The starting design, a 73-residue helical minibinder, laid its first and third helices across the strands of its target, a DUF3870 domain-containing protein from an unclassified Phascolarctobacterium. All structures here were computed, so every effect on binding is a prediction rather than a measurement.

Target sequence: MLDATQRSSVIFSAYAKLPSGITAYEVHKVIGVVVEIDMHTGRILQAECTLATKLASDFIAKMLVGYNMNDGLDELNAMIEKHYQASAKKAVLTAVRMLNDKFISHKNGEGIDYYD

Starting design: SSDDEFAEFNKAGDQALELVESDNSVAEILRLAKRLFRRAAKRNGWSPDEQRVLYRDFMRHLALQLRMKARRQ

Computed backbone of the complex, before any changes:
């Protein structure tokens, strides 16, 4: 059985709403961020997001991959705040906060009910 | 309110992720996820234009989830 070895990681996702009047709004009304987290270490193994350009999506993914969610969000938020000066910055920060909430809930064994 | 609308979108997305993590085939995941979106749209009373935009975003995100699952060892 491979579940314990193969399933040490968990995929989390979150959506954040883009503000009205932003150019990305004409193409996308929300953005999504998806991460795979190694639950033994708390490290993000993979990250993807639906920002309007590949450049922006890759840039945010690079900040996320390798970050340890057990360390809390202060340092991650600071990196995003400093280095991602784009119209979707608030939406990215919101999505990351929601991912952190889901990570904490899963780690605490709360039996995540995605139907809440 | 807009918060309630966004909550229903996130709820549908969370349900779709649970399907991605299940043993369902990709075809089954797509079919069931589309039903989840349609139900959320009906419950929220989204206009046809809103549904078109939100559905596109929903399905793009689902594709990312499926790709990420496929890459996971």
């Amino acid at each position: 059985m491979l579940d314990a070895t193969q399933r040490s990681s968990v995929i989390f996702s979150a959506y954040a709403k883009l503000p009205s009047g932003i150019t990305a709004y004409e193409v996308h009304k929300v953005i999504g961020v998806v991460v795979e987290i190694d639950m033994h270490t708390g490290r993000i193994l993979q990250a993807e997001c639906t920002l309007a350009t590949k450049l922006a999506s890759d840039f945010i993914a690079k900040m996320l991959v390798g970050y340890n969610m057990n360390d809390g969000l202060d340092e991650l938020n600071a990196m995003i705040e400093k280095h991602y000066q784009a119209s979707a910055k608030k939406a990215v920060l919101t999505a990351v906060r929601m991912l952190n909430d889901k990570f904490i809930s899963h780690k605490n064994g709360e039996g995540i009910d995605y139907y809440d | 309110s807009s918060d309630d609308e966004f909550a229903e979108f996130n709820k549908a997305g969370d349900q779709a992720l649970e399907l991605v993590e299940s043993d369902n085939s990709v075809a089954e995941i797509l079919r069931l996820a589309k039903r989840l979106f349609r139900r959320a749209a009906k419950r929220n009373g989204w206009s046809p234009d809103e549904q078109r935009v939100l559905y596109r975003d929903f399905m793009r995100h689902l594709a990312l989830q499926l790709r990420m699952k496929a890459r996971r060892q």

On the binder's first helix, Phe6, Phe9 and Asn10 gathered around target Tyr15, Asp14 paired with target Lys102, and Leu17 covered target Ile11 and Phe12. On the third, His61, Leu64 and Met68 surrounded target Val34, while Arg67 and Arg71 formed salt bridges with target Glu48. This was the first template, the running best on which changes were made. Residues below belong to the binder unless marked as the target's.

The first design, Phe9His with Glu21Ile, came out far behind in the prediction. Phe9 had rested against target Tyr15 and Val30, whereas Glu21 was peripheral. A more polar ring may have suited that greasy patch poorly, but the binder could not be placed reliably enough to tell.

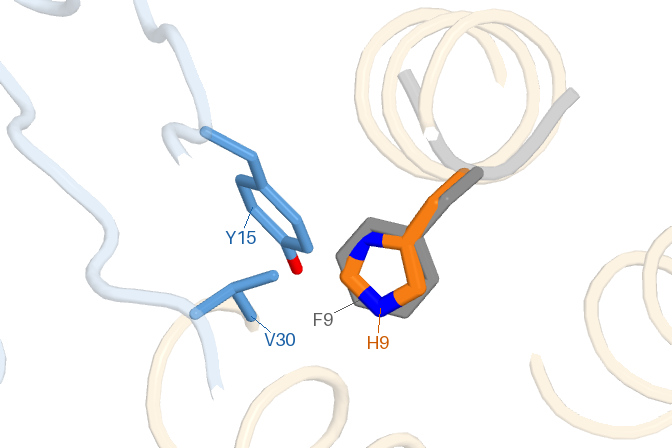
Phe9His beside target Tyr15 and Val30, with the old side chain gray, the new one orange and target residues blue. Here and below, any dashes link polar atoms that lie close in one sampled model; a bond that most other predictions lack is treated as absent in the text.

Asp14Glu with Leu54Ile fell behind the template. The longer acid kept the salt bridge to target Lys102 but left target Tyr114, and Ile54 settled against target Val30. Preserving a charge pair and adding nonpolar contact were evidently not enough.

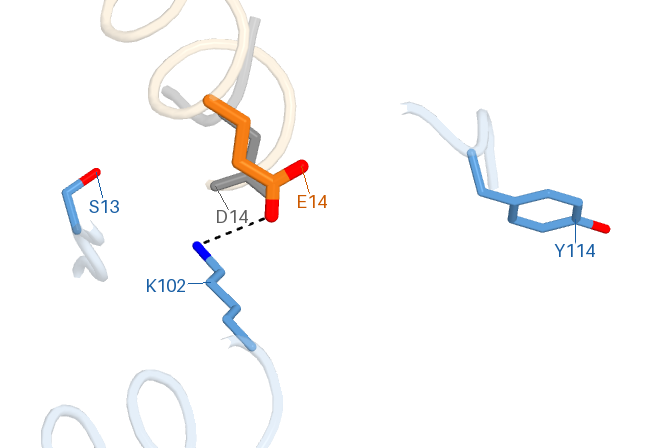
Asp14Glu with target Ser13, Lys102 and Tyr114.

Combining Phe6Tyr, Asn10Ser, Leu17Asp and Leu64Glu put the next design far behind, with no dependable model of the complex. Asn10 had hydrogen-bonded to the backbone of target Tyr15, and both leucines had covered nonpolar side chains. Shortening the former and charging the latter could each have contributed.

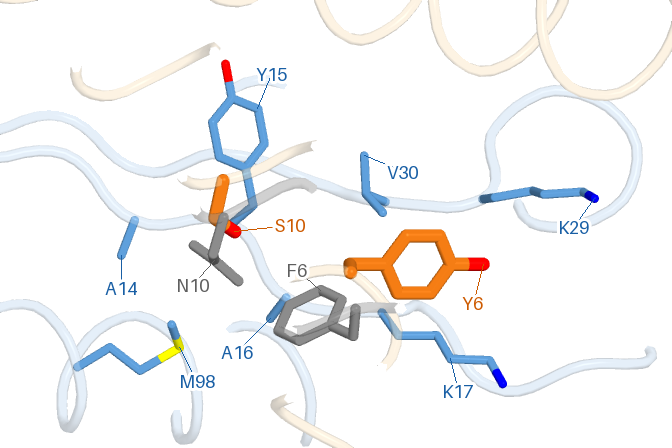
Phe6Tyr and Asn10Ser near target Tyr15, Ala16, Lys17 and Val30.

Leu17Met and Arg60Leu together came out behind. Methionine reached target Ile11 but not Phe12, suggesting that branched leucine fitted this patch better. Leu60 leaned on target Thr50, but Asp57 lost its hydrogen bond to the backbone of target Val30.

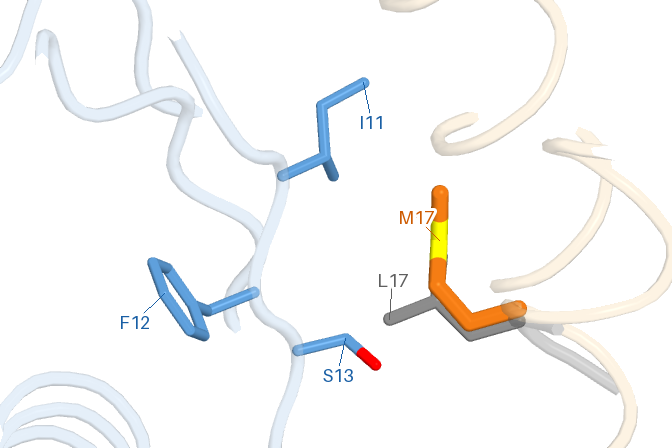
Leu17Met with target Ile11, Phe12 and Ser13.

The prediction placed Glu21Phe with Arg71Glu behind as well. Phe21 met target Ile11 and Arg72 gained polar contacts, but reversing the charge at 71 removed a salt bridge to target Glu48. That loss, with reduced packing by His61 and Met68, may have outweighed the gains.

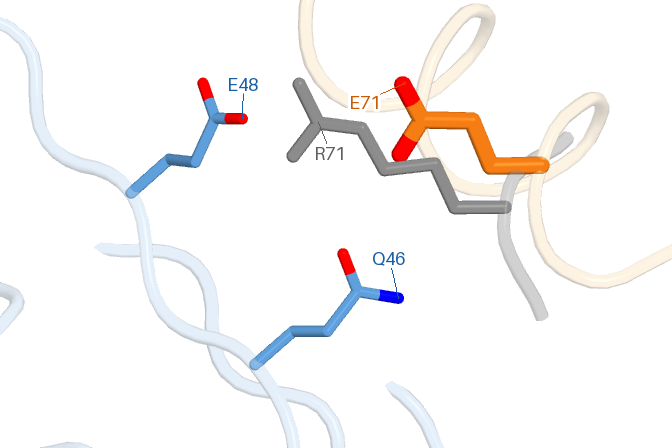
Arg71Glu beside target Gln46 and Glu48.

Leu17Met with Leu64Glu trailed the template. Met17 again missed target Phe12, while Glu64 left target Val34 and brought a negative charge close to target Glu48, a probable source of repulsion. The hydrogen bond from Gln65 to target Ser13 also disappeared.

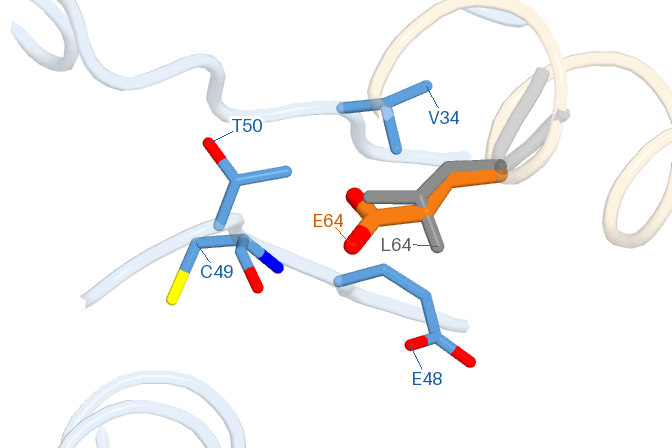
Leu64Glu among target Val34, Glu48, Cys49 and Thr50.

Glu50Gln with Leu64Ser came out ahead and became the template. Position 50, previously without a lasting partner, now touched target Val27 and hydrogen-bonded to the backbone of target His28. Serine gave up much of leucine's packing but offered a hydroxyl to target Glu48, and Arg60 gained a bond to the backbone of target Leu51. Either change could have supplied the advantage.

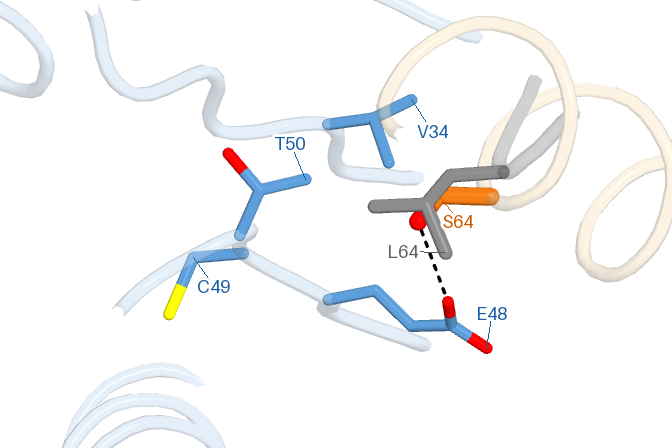
Leu64Ser among target Val34, Glu48, Cys49 and Thr50.

On this template, Arg60Lys with Met68Ile finished about level. Lysine lacked arginine's hydrogen bonds to the backbone of target Thr50 and Leu51. Isoleucine preserved methionine's contacts with target Ile11, Val34 and Gln46, which suggested a workable nonpolar substitute. Neither change was kept from this design.

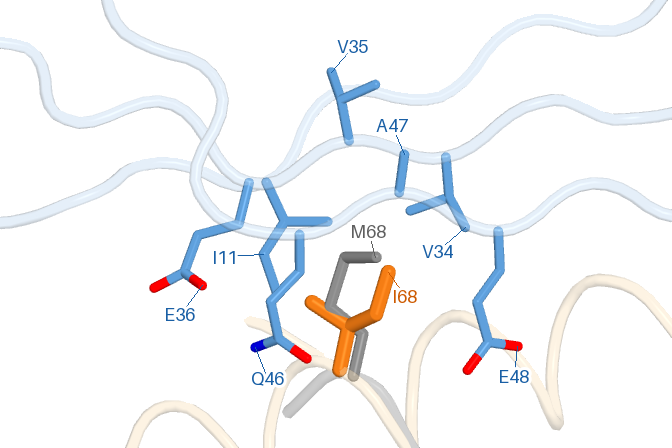
Met68Ile with target Ile11, Val34, Gln46 and their neighbours.

Leu17Glu, Glu21Gly, Ser64Gly and Arg71Gln left the design far behind, its position on the target unresolved. The set charged a nonpolar contact and removed two side chains that had bonded to target Glu48. Two flexible glycines may also have loosened the helices.

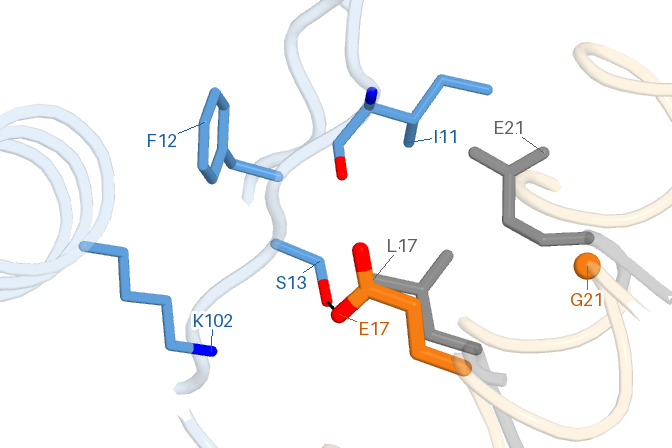
Leu17Glu and Glu21Gly near target Ile11, Phe12, Ser13 and Lys102.

With Asp14Glu and Glu18Arg, the design came out behind. The salt bridge to target Lys102 survived, and position 18 had no consistent partner before or after, so the contacts did not explain the result.

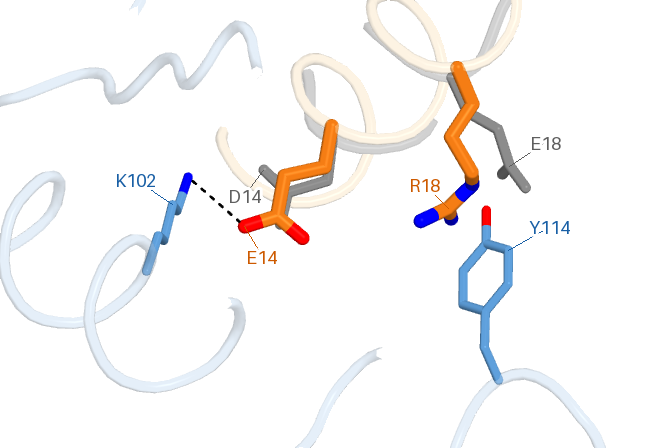
Asp14Glu and Glu18Arg with target Lys102 and Tyr114.

Phe6Met, Lys42Arg, Asp57Leu and Met68Ile moved the design ahead, and all were carried forward. In the template, Phe6 had lain against target Lys17 and His28; flexible Met6 spread over target Tyr15, Ala16, Lys17 and Val30. Leu57 traded a hydrogen bond for packing against target Tyr15, Val30 and Thr50. Arg42 stayed outside the interface, and Ile68 sat as it had earlier. Fuller nonpolar coverage was a plausible cause, though no change was isolated.

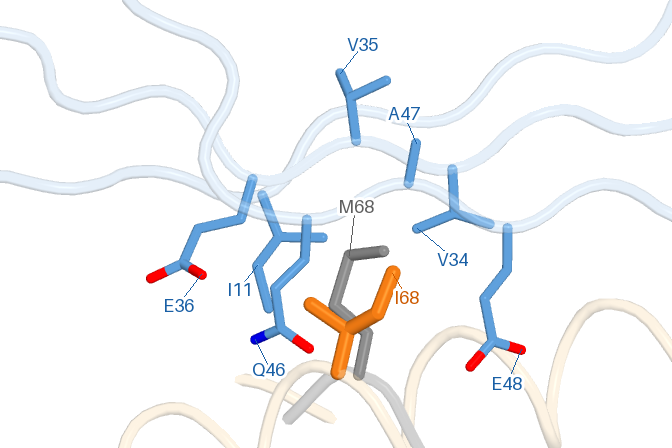
Met68Ile amid target Ile11, Val34, Gln46, Ala47 and Glu48.

His61Gly with Ser64Ala came out ahead, giving the next template. Glycine surrendered most of histidine's broad contact with the target strands. Alanine lost the hydrogen bond to target Glu48 but reached target Val34, and Asn10 gained contact with target Met98. Smaller side chains may have let the helix seat more comfortably.

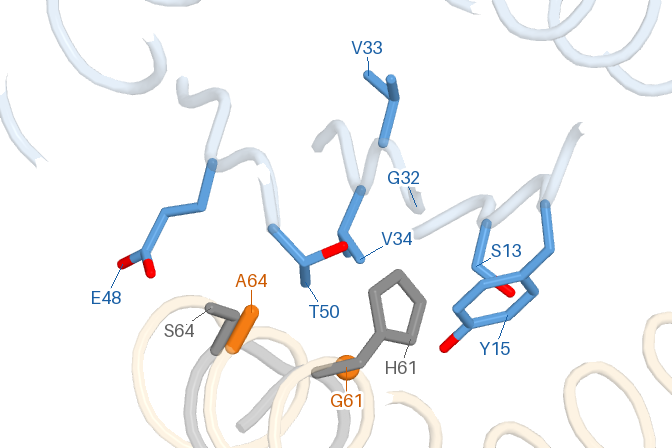
His61Gly and Ser64Ala facing target Tyr15, Val34, Glu48 and Thr50.

Glu5Ile and Gln65Met also pulled ahead in the prediction and were retained. Position 5 lost its glancing contact with target Lys17, while methionine, like glutamine before it, lay against target Val34. A nonpolar neighbour may have suited that valine better, but the contacts revealed no clear gain.

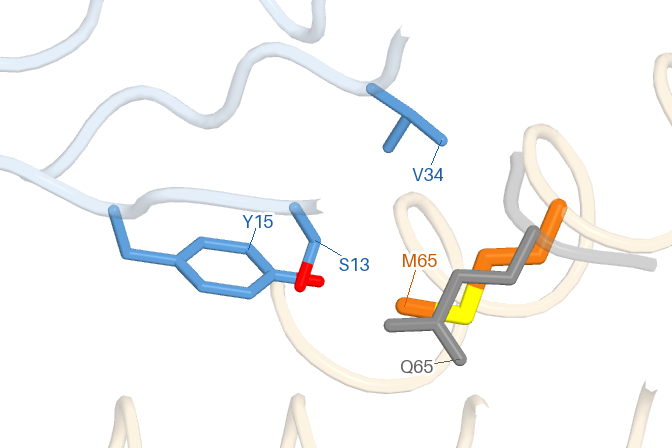
Gln65Met with target Ser13, Tyr15 and Val34.

Met6Leu with Ile68Tyr landed far behind. Leucine kept methionine's partners, and tyrosine hydrogen-bonded to the backbone of target Val34, Ala47 and Glu48. However, Met65 lost target Val34 and Arg60 lost its bond to target Leu51. The bulky ring may have made its contacts at the expense of others along the helix.

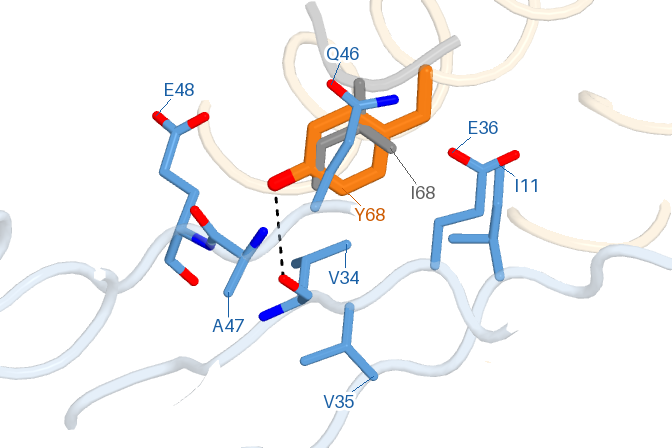
Ile68Tyr near target Ile11, Val34, Ala47 and Glu48.

A design carrying Asp3Glu, Met6Phe, Glu21Arg and Lys69Ser came out far behind. Glu3 lost aspartate's salt bridge to target Lys17, and Phe6 missed target Tyr15 and Ala16. Arg21 bonded to the backbone of target Ile11, while position 69 remained marginal. A poorer fit at the start of the first helix was one possible cause.

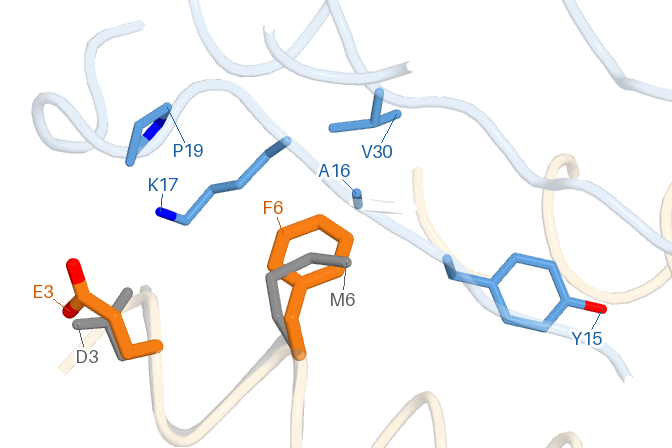
Met6Phe and Asp3Glu with target Tyr15, Ala16, Lys17 and Val30.

Leu57Phe with Arg67Tyr ran roughly even with the template, which stayed in place. Phenylalanine still covered target Val30. Tyrosine remained against target Glu48, but the salt bridges to that acid from both 67 and 71 were gone, with no evident net cost.

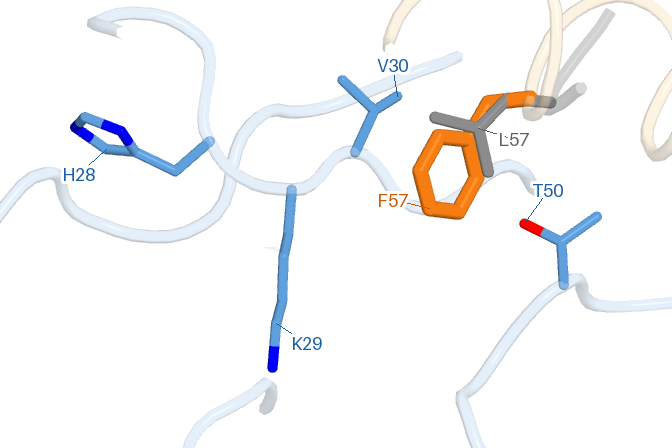
Leu57Phe beside target His28, Lys29, Val30 and Thr50.

Leu57Tyr and Arg71Trp likewise came out about level and were not adopted. Tyr57 maintained contact with target Val30, whereas Trp71 gave up arginine's polar bonds and only brushed target Gln46. New contacts elsewhere, including Phe9 with target Val30, may have compensated.

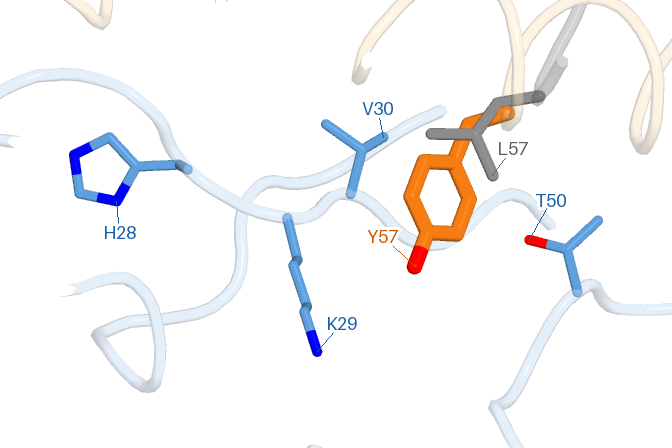
Leu57Tyr beside target His28, Lys29, Val30 and Thr50.

Met6Trp, Phe9Trp, Arg60Asn and Arg72Asp dropped the design far behind, and no trustworthy arrangement emerged. Two tryptophans may have crowded the surface around target Tyr15. The set also removed arginines that had bonded to target Leu51 and Glu36, so the cause could not be narrowed down.

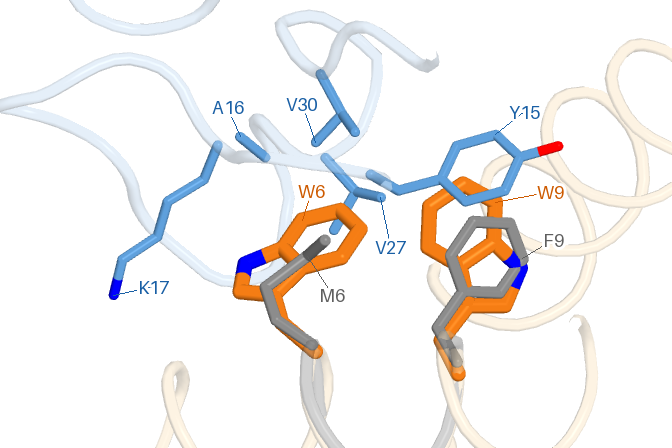
Met6Trp and Phe9Trp near target Tyr15, Lys17, Val27 and Val30.

The best design overall was the template completed by Glu5Ile and Gln65Met, which stood far ahead of the start in the prediction. It also carried Phe6Met, Lys42Arg, Glu50Gln, Asp57Leu, His61Gly, Leu64Ala and Met68Ile.

Final design: SSDDIMAEFNKAGDQALELVESDNSVAEILRLAKRLFRRAARRNGWSPDQQRVLYRLFMRGLAAMLRIKARRQ

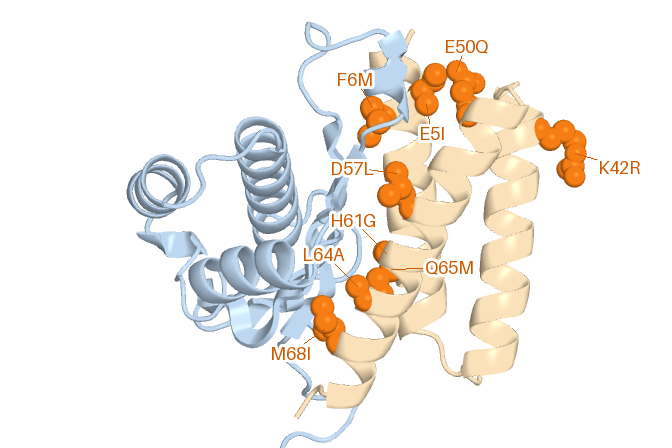
The final complex, with the target pale blue, the binder pale orange and side chains that differ from the start as orange spheres.

The predictions favored two helices covering the target's strands with moderately sized nonpolar side chains, edged by polar bonds. On the first helix, this meant Met6, Phe9 and hydrogen-bonding Asn10 around target Tyr15, Leu17 over target Ile11 and Phe12, and aspartates at 3 and 14 facing target Lys17 and Lys102. On the third, it meant leucine or an aromatic ring at 57 over target Val30, small residues at 61 and 64, and Met65 and Ile68 beside target Val34. Arg60 reached the target backbone, and arginines at 67, 71 and 72 met target acids, although 67 and 71 each tolerated an aromatic replacement alongside a change at 57.

Because changes always came in groups, the warnings were less certain for any one position. The predictions disfavored designs with acids at 17, 64 or 71, methionine at 17, glutamate at 14, tyrosine at 68, replacements for Phe9, or aromatic rings introduced at 6.